Target, a DUF302 domain-containing protein from Verrucomicrobiota (possibly one domain of it): MNNQQTSPNPDSPVFSRTTSTPADATAARLMEVAKENGFGTLHSYDLKQILTSKGFPQTKACHVLEVCNPAQASKVLAADYGMNIMLPCRISVYEDDGKTVIAMARPASLIGLFAPKAELQAVAREVESTMVKIIEDTAGGS

Starting antibody Fv, heavy and light variable domains: VH: QVQLVQSGAEVKKPGASVKVSCKASGYTFSDSYISWVRQAPGQGLEWMGVIFNILITLYAQKLQGRVTMTTDTSTSTAYMELRSLRSDDTAVYYCARLYRTYFDVWGQGTTVTVSS VL: DIQMTQSPSSLSASVGDRVTITCRASEDIIFFLSWYQQKPGKAPKLLIYASDYLYTGVPSRFSGSGSGTDFTLTISSLQPEDFATYYCQQAFFPITFGQGTKLEIK

A model of the two together, with the target as the first chain:
């Protein structure tokens, strides 16, 4: 049985939550919640700012965050170096219809596309579990 | 509560091997990783390696080829075996729980003395 | 390998003093730095993780700061039980520790 059955759409390759907190503040909070859970933000892209500064005005916030845990990344690379293409994990925080959406492609769904060793699937589920907690804590209780 | 309890002190001769055990209790053993850290007399802490699971282990380069780290999930016990012992392997050997990025729980230490 | 250099190697201080210990990484480690306290004959104890997060049960007189390559542990008002050796640790593999800072009573 797939333990993802507790969500409204457990088979979706995208995990998301919404919040009424503005996107800029939500992205900042996400980075702090990730840090507390052992995930560093390696890069953060403010697409609204970037595109607007290059002459393509944007009205909706969109942040793309690349986050990484050193132990989990090292475990993936030690098991199968070619799986570096799954690193780092990516979370988007963006404005949609007056709300903020926090979303990721599920690591467990993405790793499944490569038919990897069972151990890598277990690692992907472990990463996904922590990332779900980070997203939920950011969105729901802040 | 979370504890790591190690096996007792060992006295060994050069060329021998030592195997130190580390029994975990008070948490789900599979939720974190066990790492080994040693400390020679009067010296600092030296990381030896980590076992992520029975298939994936990383060792410190200087110990590669002489160290083996294993776990037995049925007894929640980790093991560290160091072979071809030398006098500069004399140290206190700690197991420690690597949780996310830090060592939050440490065993009491096992003194290994290598002398001829 | 990422080398961690602590300063000073040792220092003497009195109860009530403010003490600062530094740790420098040879490469950018973001905030993946922890601080440990060790007393003679005892295992190390975690004080600070992720540069500036106080571990549960650790007195609030301990604080950490820094990111990138330069990190600081501060004890705001030294207590008798704080005389120990302090180590920093970076979390990239292979994991490395600083050489230690011995804090002695003056």
């Amino acid at each position: 049985m797939n333990n993802q059955q507790t969500s409204p759409n457990p088979d979706s390759p995208v995990f998301s939550r919404t919040t009424s907190t503005p996107a800029d503040a939500t992205a900042a909070r996400l980075m702090e919640v990730a840090k507390e859970n052992g995930f560093g933000t390696l890069h953060s892209y403010d697409l609204k700012q970037i595109l607007t500064s290059k002459g393509f005005p944007q009205t909706k916030a969109c942040h793309v965050l690349e986050v990484c845990n050193p132990a989990q990344a090292s475990k993936v690379l030690a098991a199968d170096y070619g799986m570096n293409i799954m690193l780092p994990c990516r979370i988007s925080v963006y404005e949609d219809d007056g709300k903020t959406v926090i979303a990721m492609a599920r690591p467990a769904s993405l790793i499944g596309l490569f038919a990897p060793k069972a151990e890598l699937q277990a690692v992907a589920r472990e990463v996904e579990s922590t990332m779900v907690k980070i997203i939920e804590d950011t969105a729901g209780g802040s | 509560q979370v504890q790591l309890v190690q096996s007792g002190a060992e006295v060994k001769k050069p060329g021998a091997s030592v195997k130190v055990s580390c029994k975990a209790s008070g948490y789900t053993f599979s939720d974190s990783y066990i790492s080994w850290v040693r400390q020679a007399p009067g010296q600092g802490l030296e990381w030896m390696g980590v076992i992520f699971n029975i298939l994936i282990t990383l060792y410190a380069q200087k110990l590669q080829g002489r160290v083996t780290m294993t776990t037995d999930t049925s007894t929640s016990t980790a093991y560290m075996e160091l072979r071809s012992l030398r006098s500069d392997d004399t140290a206190v050997y700690y197991c420690a729980r690597l949780y996310r990025t830090y060592f939050d729980v440490w065993g009491q230490g096992t003194t290994v003395t290598v002398s001829s | 390998d990422i080398q961690m250099t602590q300063s000073p190697s040792s220092l003497s201080a009195s109860v009530g003093d403010r003490v600062t210990i530094t740790c420098r990484a040879s490469e950018d480690i973001i905030f993946f730095l922890s601080w440990y306290q060790q007393k003679p004959g005892k295992a190390p104890k975690l004080l600070i993780y992720a540069s500036d997060y106080l571990y549960t049960g650790v007195p609030s007189r301990f604080s950490g700061s820094g990111s990138g390559t330069d990190f600081t542990l501060t004890i705001s008002s030294l207590q008798p039980e704080d005389f120990a050796t302090y180590y920093c640790q970076q979390a990239f593999f292979p994991i490395t520790f600083g050489q230690g800072t011995k804090l002695e009573i003056k």

The site ran from the target's helical Glu32, Lys35, Glu36 and Asn37 through a loop and strand to Leu42. It also took in Cys68 through Ala79, including the helical Pro70, Ala71, Ser74 and Lys75, and a helical stretch from Glu119 to Glu126. Residues labelled heavy or light belong to the antibody and all others to the target, with sequential numbering along each chain rather than an antibody scheme. All structures and binding effects here were computed, and none was measured.

Light p.Phe93Leu, in CDR-L3, ranked worse than the starting design. The phenylalanine had rested against Pro70, Ala71 and Ser74, and the variant could not be placed reliably on the target. Leucine is also hydrophobic, but probably covered this patch less well than a broad ring.

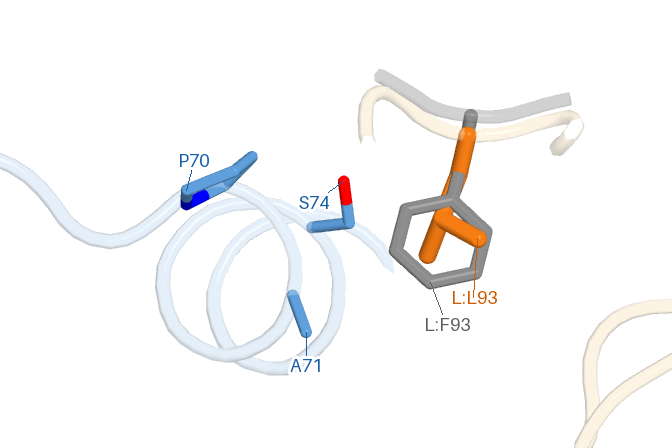
Light p.Phe93Leu beside Pro70, Ala71 and Ser74, with the old side chain gray, the new one orange and target residues blue. Here and below, any dashes link polar atoms that lie close in one sampled model; the text counts only contacts that most of the models share.

Light p.Tyr49Phe, a framework mutation, was predicted to be harmful. The tyrosine had only grazed Glu36, yet without its hydroxyl the binding arrangement became uncertain. So faint a contact did not readily explain the loss.

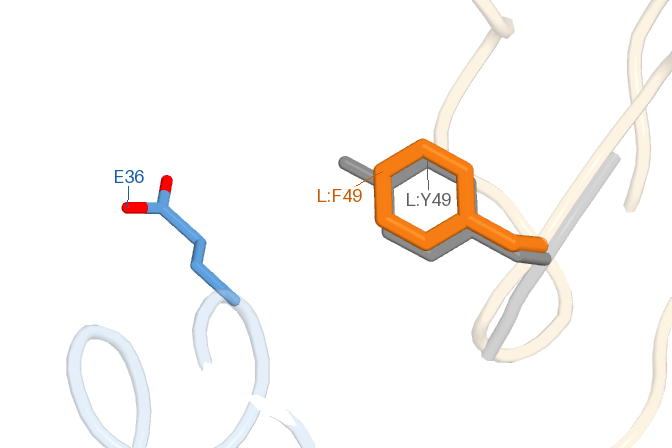
Light p.Tyr49Phe next to Glu36.

With light p.Phe31Arg in CDR-L1, predicted binding was reduced. The ring had lain against Lys35 and Gly40, and no dependable complex emerged with arginine. A positive charge so near Lys35 may have been unwelcome.

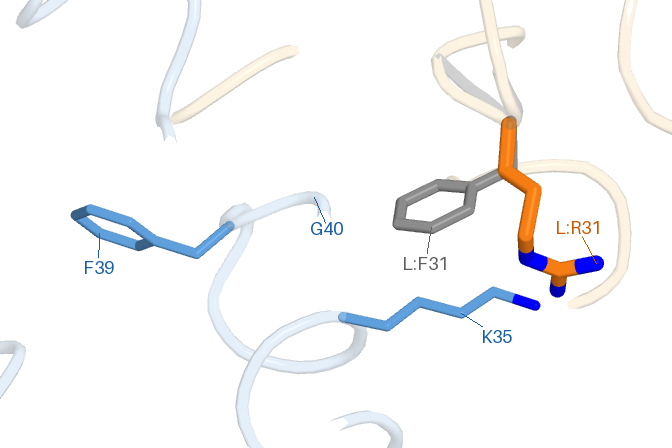
Light p.Phe31Arg overlaid on the earlier design's pose, with Lys35, Phe39 and Gly40.

Light p.Asp52Tyr, in CDR-L2, was expected to reduce affinity. The aspartate had formed a salt bridge with Lys35, which a neutral tyrosine cannot do. That was a plausible cause, although the variant's own contacts could not be established.

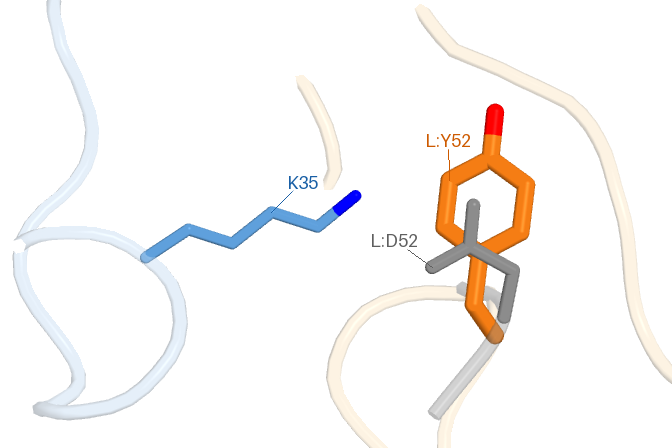
Light p.Asp52Tyr next to Lys35.

Light p.Ile30Lys, in CDR-L1, gave lower predicted affinity. The isoleucine had just brushed Leu42, and the lysine variant had no trustworthy placement. Charge may have suited that nonpolar neighbour poorly, but the contacts offered little evidence.

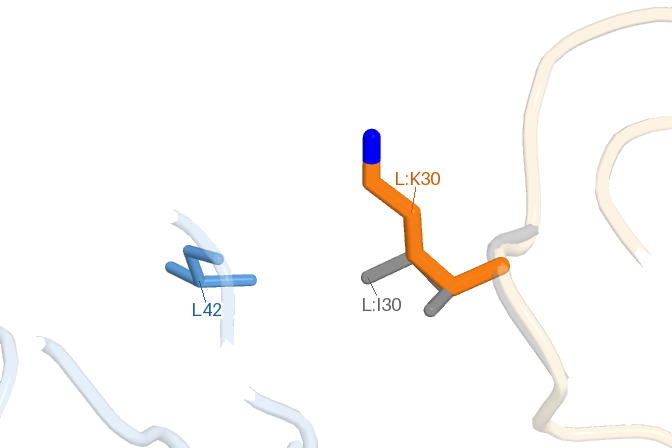
Light p.Ile30Lys superimposed on the earlier design's pose, near Leu42.

Heavy p.Arg100Phe, in CDR-H3, ranked worse. The arginine had hydrogen-bonded to Asn37 and to the backbone of Glu36 and Asn37, while lying against Asn37 and Gly38. The new complex was poorly defined, perhaps because a phenyl ring has no donor for the exposed carbonyls at a helix end.

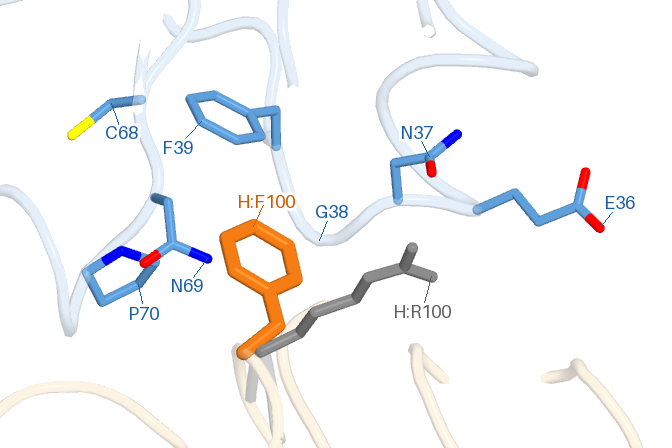
Heavy p.Arg100Phe overlaid on the earlier design's pose, with Glu36 through Phe39 and Cys68 through Pro70.

Heavy p.Arg100Lys was predicted to be helpful. Lysine kept the hydrogen bond to the Glu36 backbone and the packing on Asn37, but dropped the bonds to Asn37 and the contact with Gly38. A positive donor seemed to suit this spot, though the sparser contacts did not explain why lysine did better. This became the best design so far.

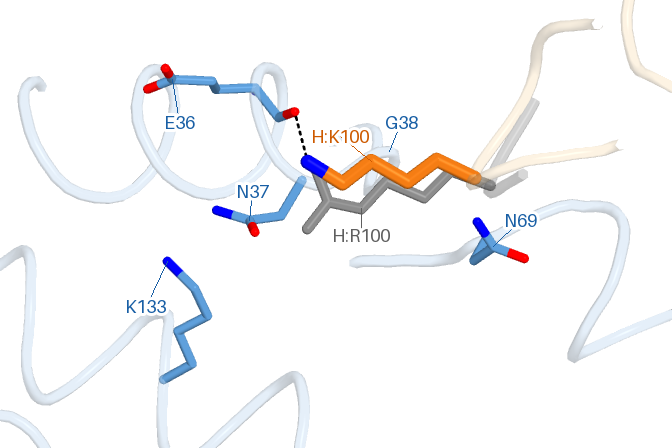
Heavy p.Arg100Lys with Glu36, Asn37, Gly38, Asn69 and Lys133.

On that heavy Lys100 background, light p.Tyr53Gln in CDR-L2 sharply reduced predicted binding. The tyrosine had hydrogen-bonded to Glu32 and leaned on Lys35 and Glu36, whereas the glutamine variant found no clear fit. A shorter, neutral side chain may have been unable to engage this charged helix face.

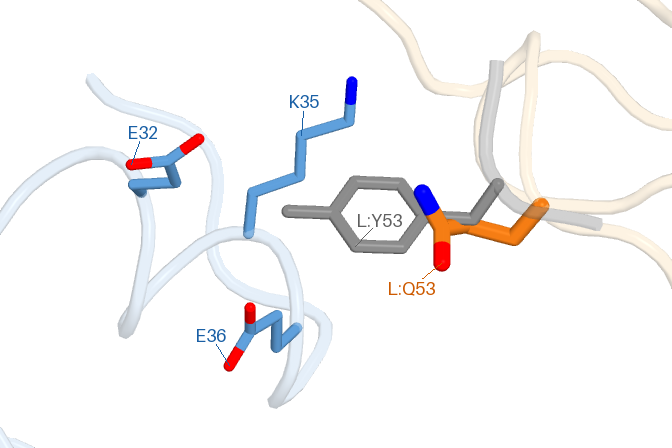
Light p.Tyr53Gln facing Glu32, Lys35 and Glu36.

Light p.Phe92Glu, in CDR-L3, ranked far worse than the best design so far. The ring had sat against Pro70, and its replacement left the docking unresolved. Proline pairs well with aromatic faces and offers nothing to offset a carboxylate's loss of water.

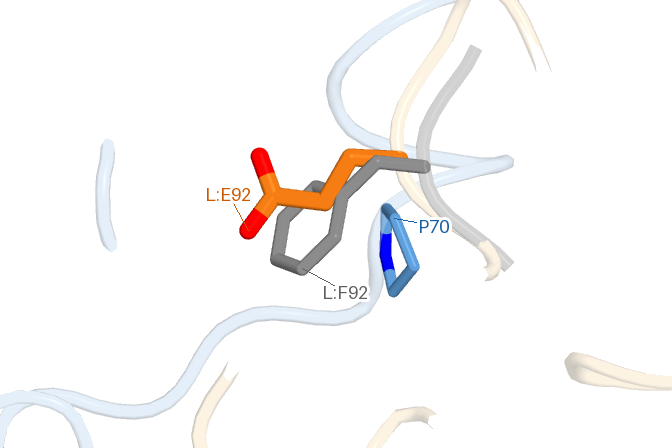
Light p.Phe92Glu beside Pro70.

Light p.Phe92Tyr was predicted to be harmful, though less so than glutamate. It retained a ring that could have met Pro70, but the modelled complex was unreliable. Together, these results suggested that the position preferred a wholly nonpolar side chain.

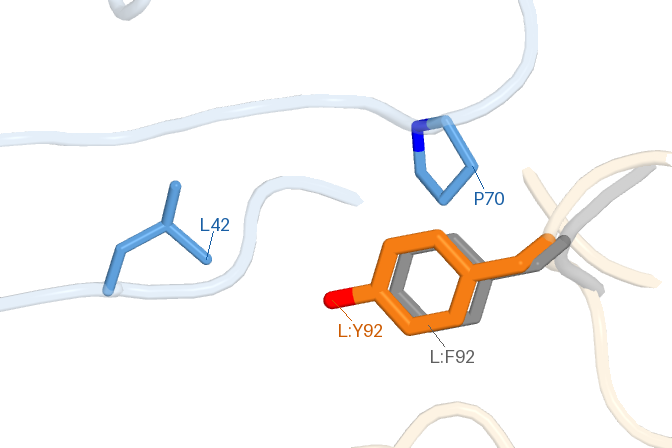
Light p.Phe92Tyr with Leu42 and Pro70.

Light p.Phe31His improved predicted binding. Histidine stayed against Lys35 and gave up the Gly40 contact, while neighbouring light Phe32 gained packing on Phe39. A smaller, mostly neutral ring may have let the loop settle without arginine's charge conflict. The best design so far now carried light His31 and heavy Lys100.

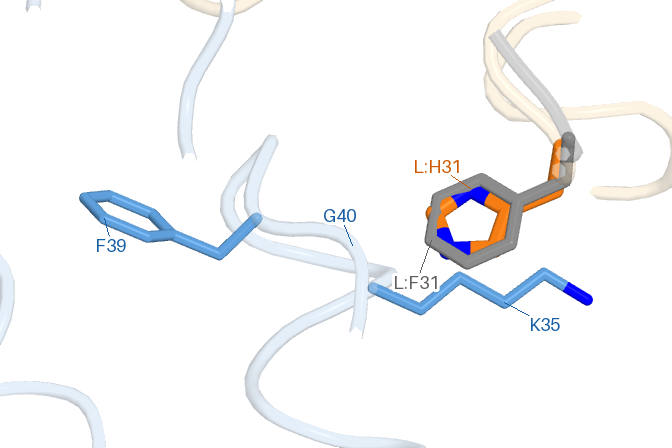
Light p.Phe31His with Lys35, Phe39 and Gly40.

Heavy p.Phe52Tyr, in CDR-H2, gave much lower predicted affinity. The phenylalanine had nestled against Ala71, Ser74 and Lys75, and the tyrosine variant yielded no credible arrangement. The added hydroxyl may have been hard to accommodate against this helix.

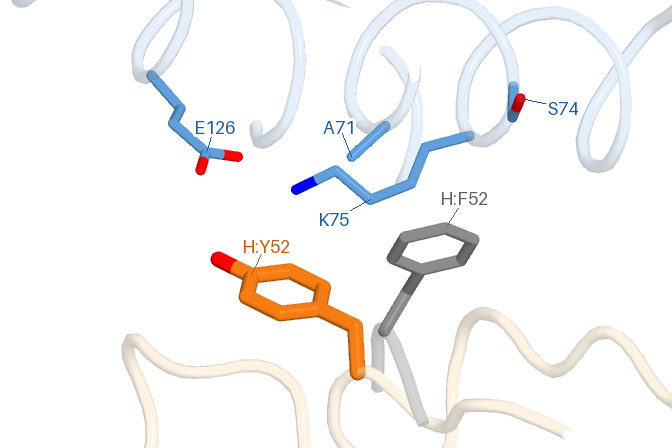
Heavy p.Phe52Tyr with Ala71, Ser74, Lys75 and Glu126.

Light p.Tyr49Ile ranked far worse. The tyrosine's contact with Glu36 had still been marginal, and the variant's position on the target was uncertain. The framework ring might have supported nearby loops, but direct contacts did not account for so large a drop.

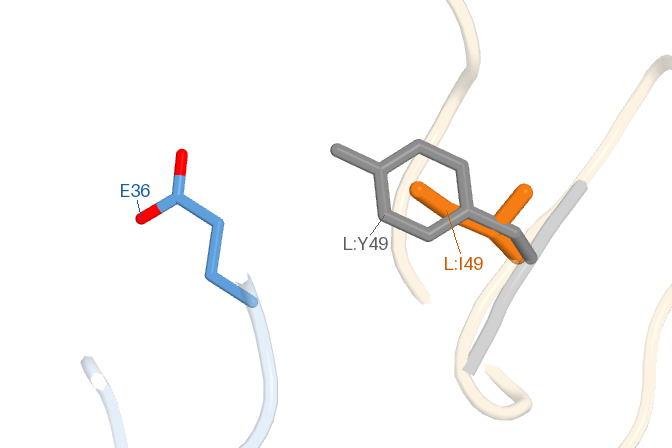
Light p.Tyr49Ile laid onto the earlier design's pose, near Glu36.

With light p.Tyr53Arg, predicted binding was essentially unchanged. Tyrosine's hydrogen bond to Glu32 and packing on Lys35 and Glu36 gave way to a salt bridge with Glu36, and light Tyr49 gained a hydrogen bond to that same glutamate. Arginine's reach and charge apparently compensated where glutamine could not. The mutation was not carried forward.

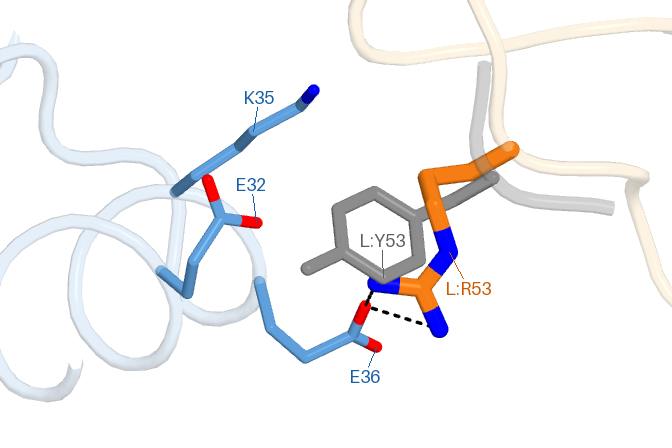
Light p.Tyr53Arg facing Glu32, Lys35 and Glu36.

Light p.Tyr49Leu was expected to reduce affinity greatly. Again, a glancing contact with Glu36 was replaced by a complex too uncertain to interpret. Both aliphatic replacements had cost more than phenylalanine, albeit on a later background, hinting that the ring and the hydroxyl each mattered.

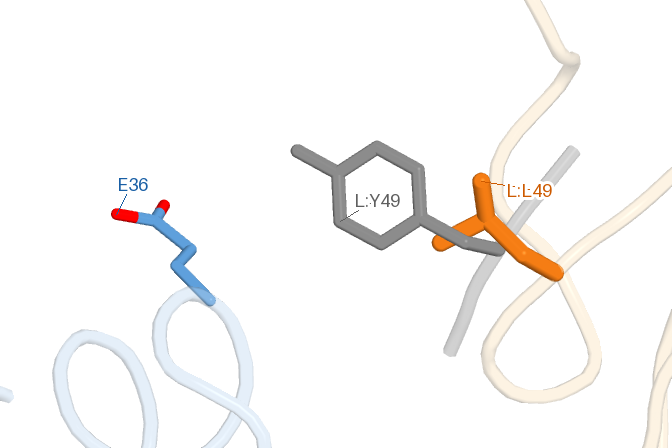
Light p.Tyr49Leu next to Glu36.

Heavy p.Tyr33Asp, in CDR-H1, gave much higher predicted affinity. The tyrosine had touched Ala71 and hydrogen-bonded to Glu126, whereas aspartate formed a salt bridge with Lys75. Heavy Asn53 also gained hydrogen bonds to Lys75 and Glu126, and heavy Ile54 came to rest on Lys75, although heavy Lys100 lost its bond to the Glu36 backbone. The short acid probably both paired with the lysine and made room for CDR-H2. It joined the two earlier mutations in the best design so far.

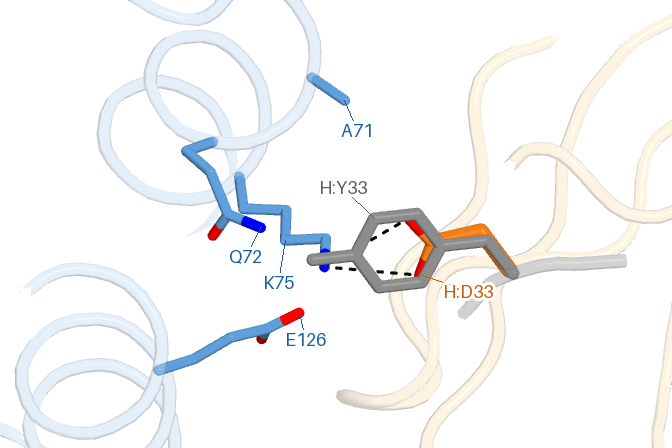
Heavy p.Tyr33Asp with Ala71, Gln72, Lys75 and Glu126.

Heavy p.Phe52Tyr, repeated with heavy Asp33 present, ranked far worse. Tyrosine kept the packing on Ser74 and Lys75 and added a hydrogen bond to Ser74, while heavy Ile56 picked up Glu119. However, heavy Asn53 lost its bond to Glu126, and heavy Ile54 came away from Lys75 and Val123. Accommodating the hydroxyl seemed to cost the loop more than the new bond returned.

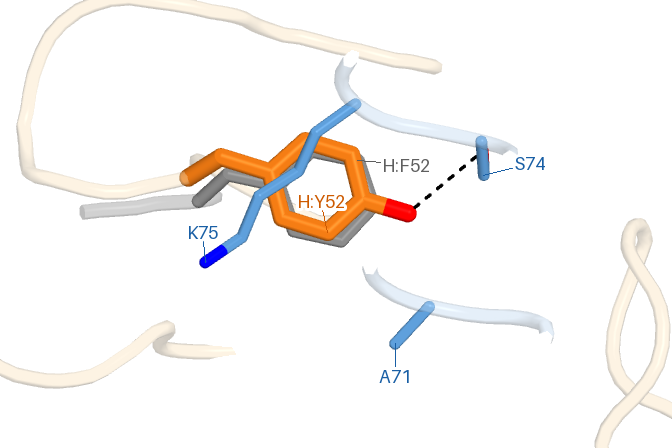
Heavy p.Phe52Tyr with Ala71, Ser74 and Lys75.

The best design overall combined heavy p.Tyr33Asp, heavy p.Arg100Lys and light p.Phe31His. It ranked far better than the start, and its interface was modelled with confidence.

Final sequences: VH: QVQLVQSGAEVKKPGASVKVSCKASGYTFSDSDISWVRQAPGQGLEWMGVIFNILITLYAQKLQGRVTMTTDTSTSTAYMELRSLRSDDTAVYYCARLYKTYFDVWGQGTTVTVSS VL: DIQMTQSPSSLSASVGDRVTITCRASEDIIHFLSWYQQKPGKAPKLLIYASDYLYTGVPSRFSGSGSGTDFTLTISSLQPEDFATYYCQQAFFPITFGQGTKLEIK

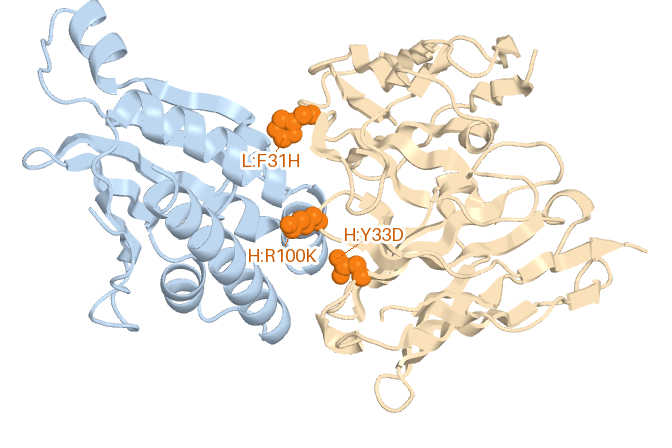
The whole final complex, with the target pale blue, the antibody pale orange and side chains that differ from the start as orange spheres.

The predictions favored a binder that met two target lysines with both an acid and close packing. Lys75 paired with heavy Asp33, hydrogen-bonded to heavy Asn53, and lay against heavy Phe52 and Ile54. Lys35 paired with light Asp52, despite the nearby like charge of Glu32, and lay against light His31, Ala50 and Tyr53. Around Pro70, the preference was for phenylalanine at light 92 and 93, alongside the untested light Phe32.

Near Asn37, heavy 100 did best with a positive donor, lysine ahead of arginine. The acidic face at Glu32 and Glu36 accepted tyrosine or arginine at light 53, but not glutamine. Light Tyr49 and Ile30 were worth keeping despite their faint contacts.

The changes to avoid were positive charge at light 30 or 31, loss of the acid at light 52, leucine at light 93, phenylalanine at heavy 100, and added polarity at light 92 or heavy 52. At heavy 52, even a new hydrogen bond came with much lower predicted affinity when neighbouring loop contacts were lost.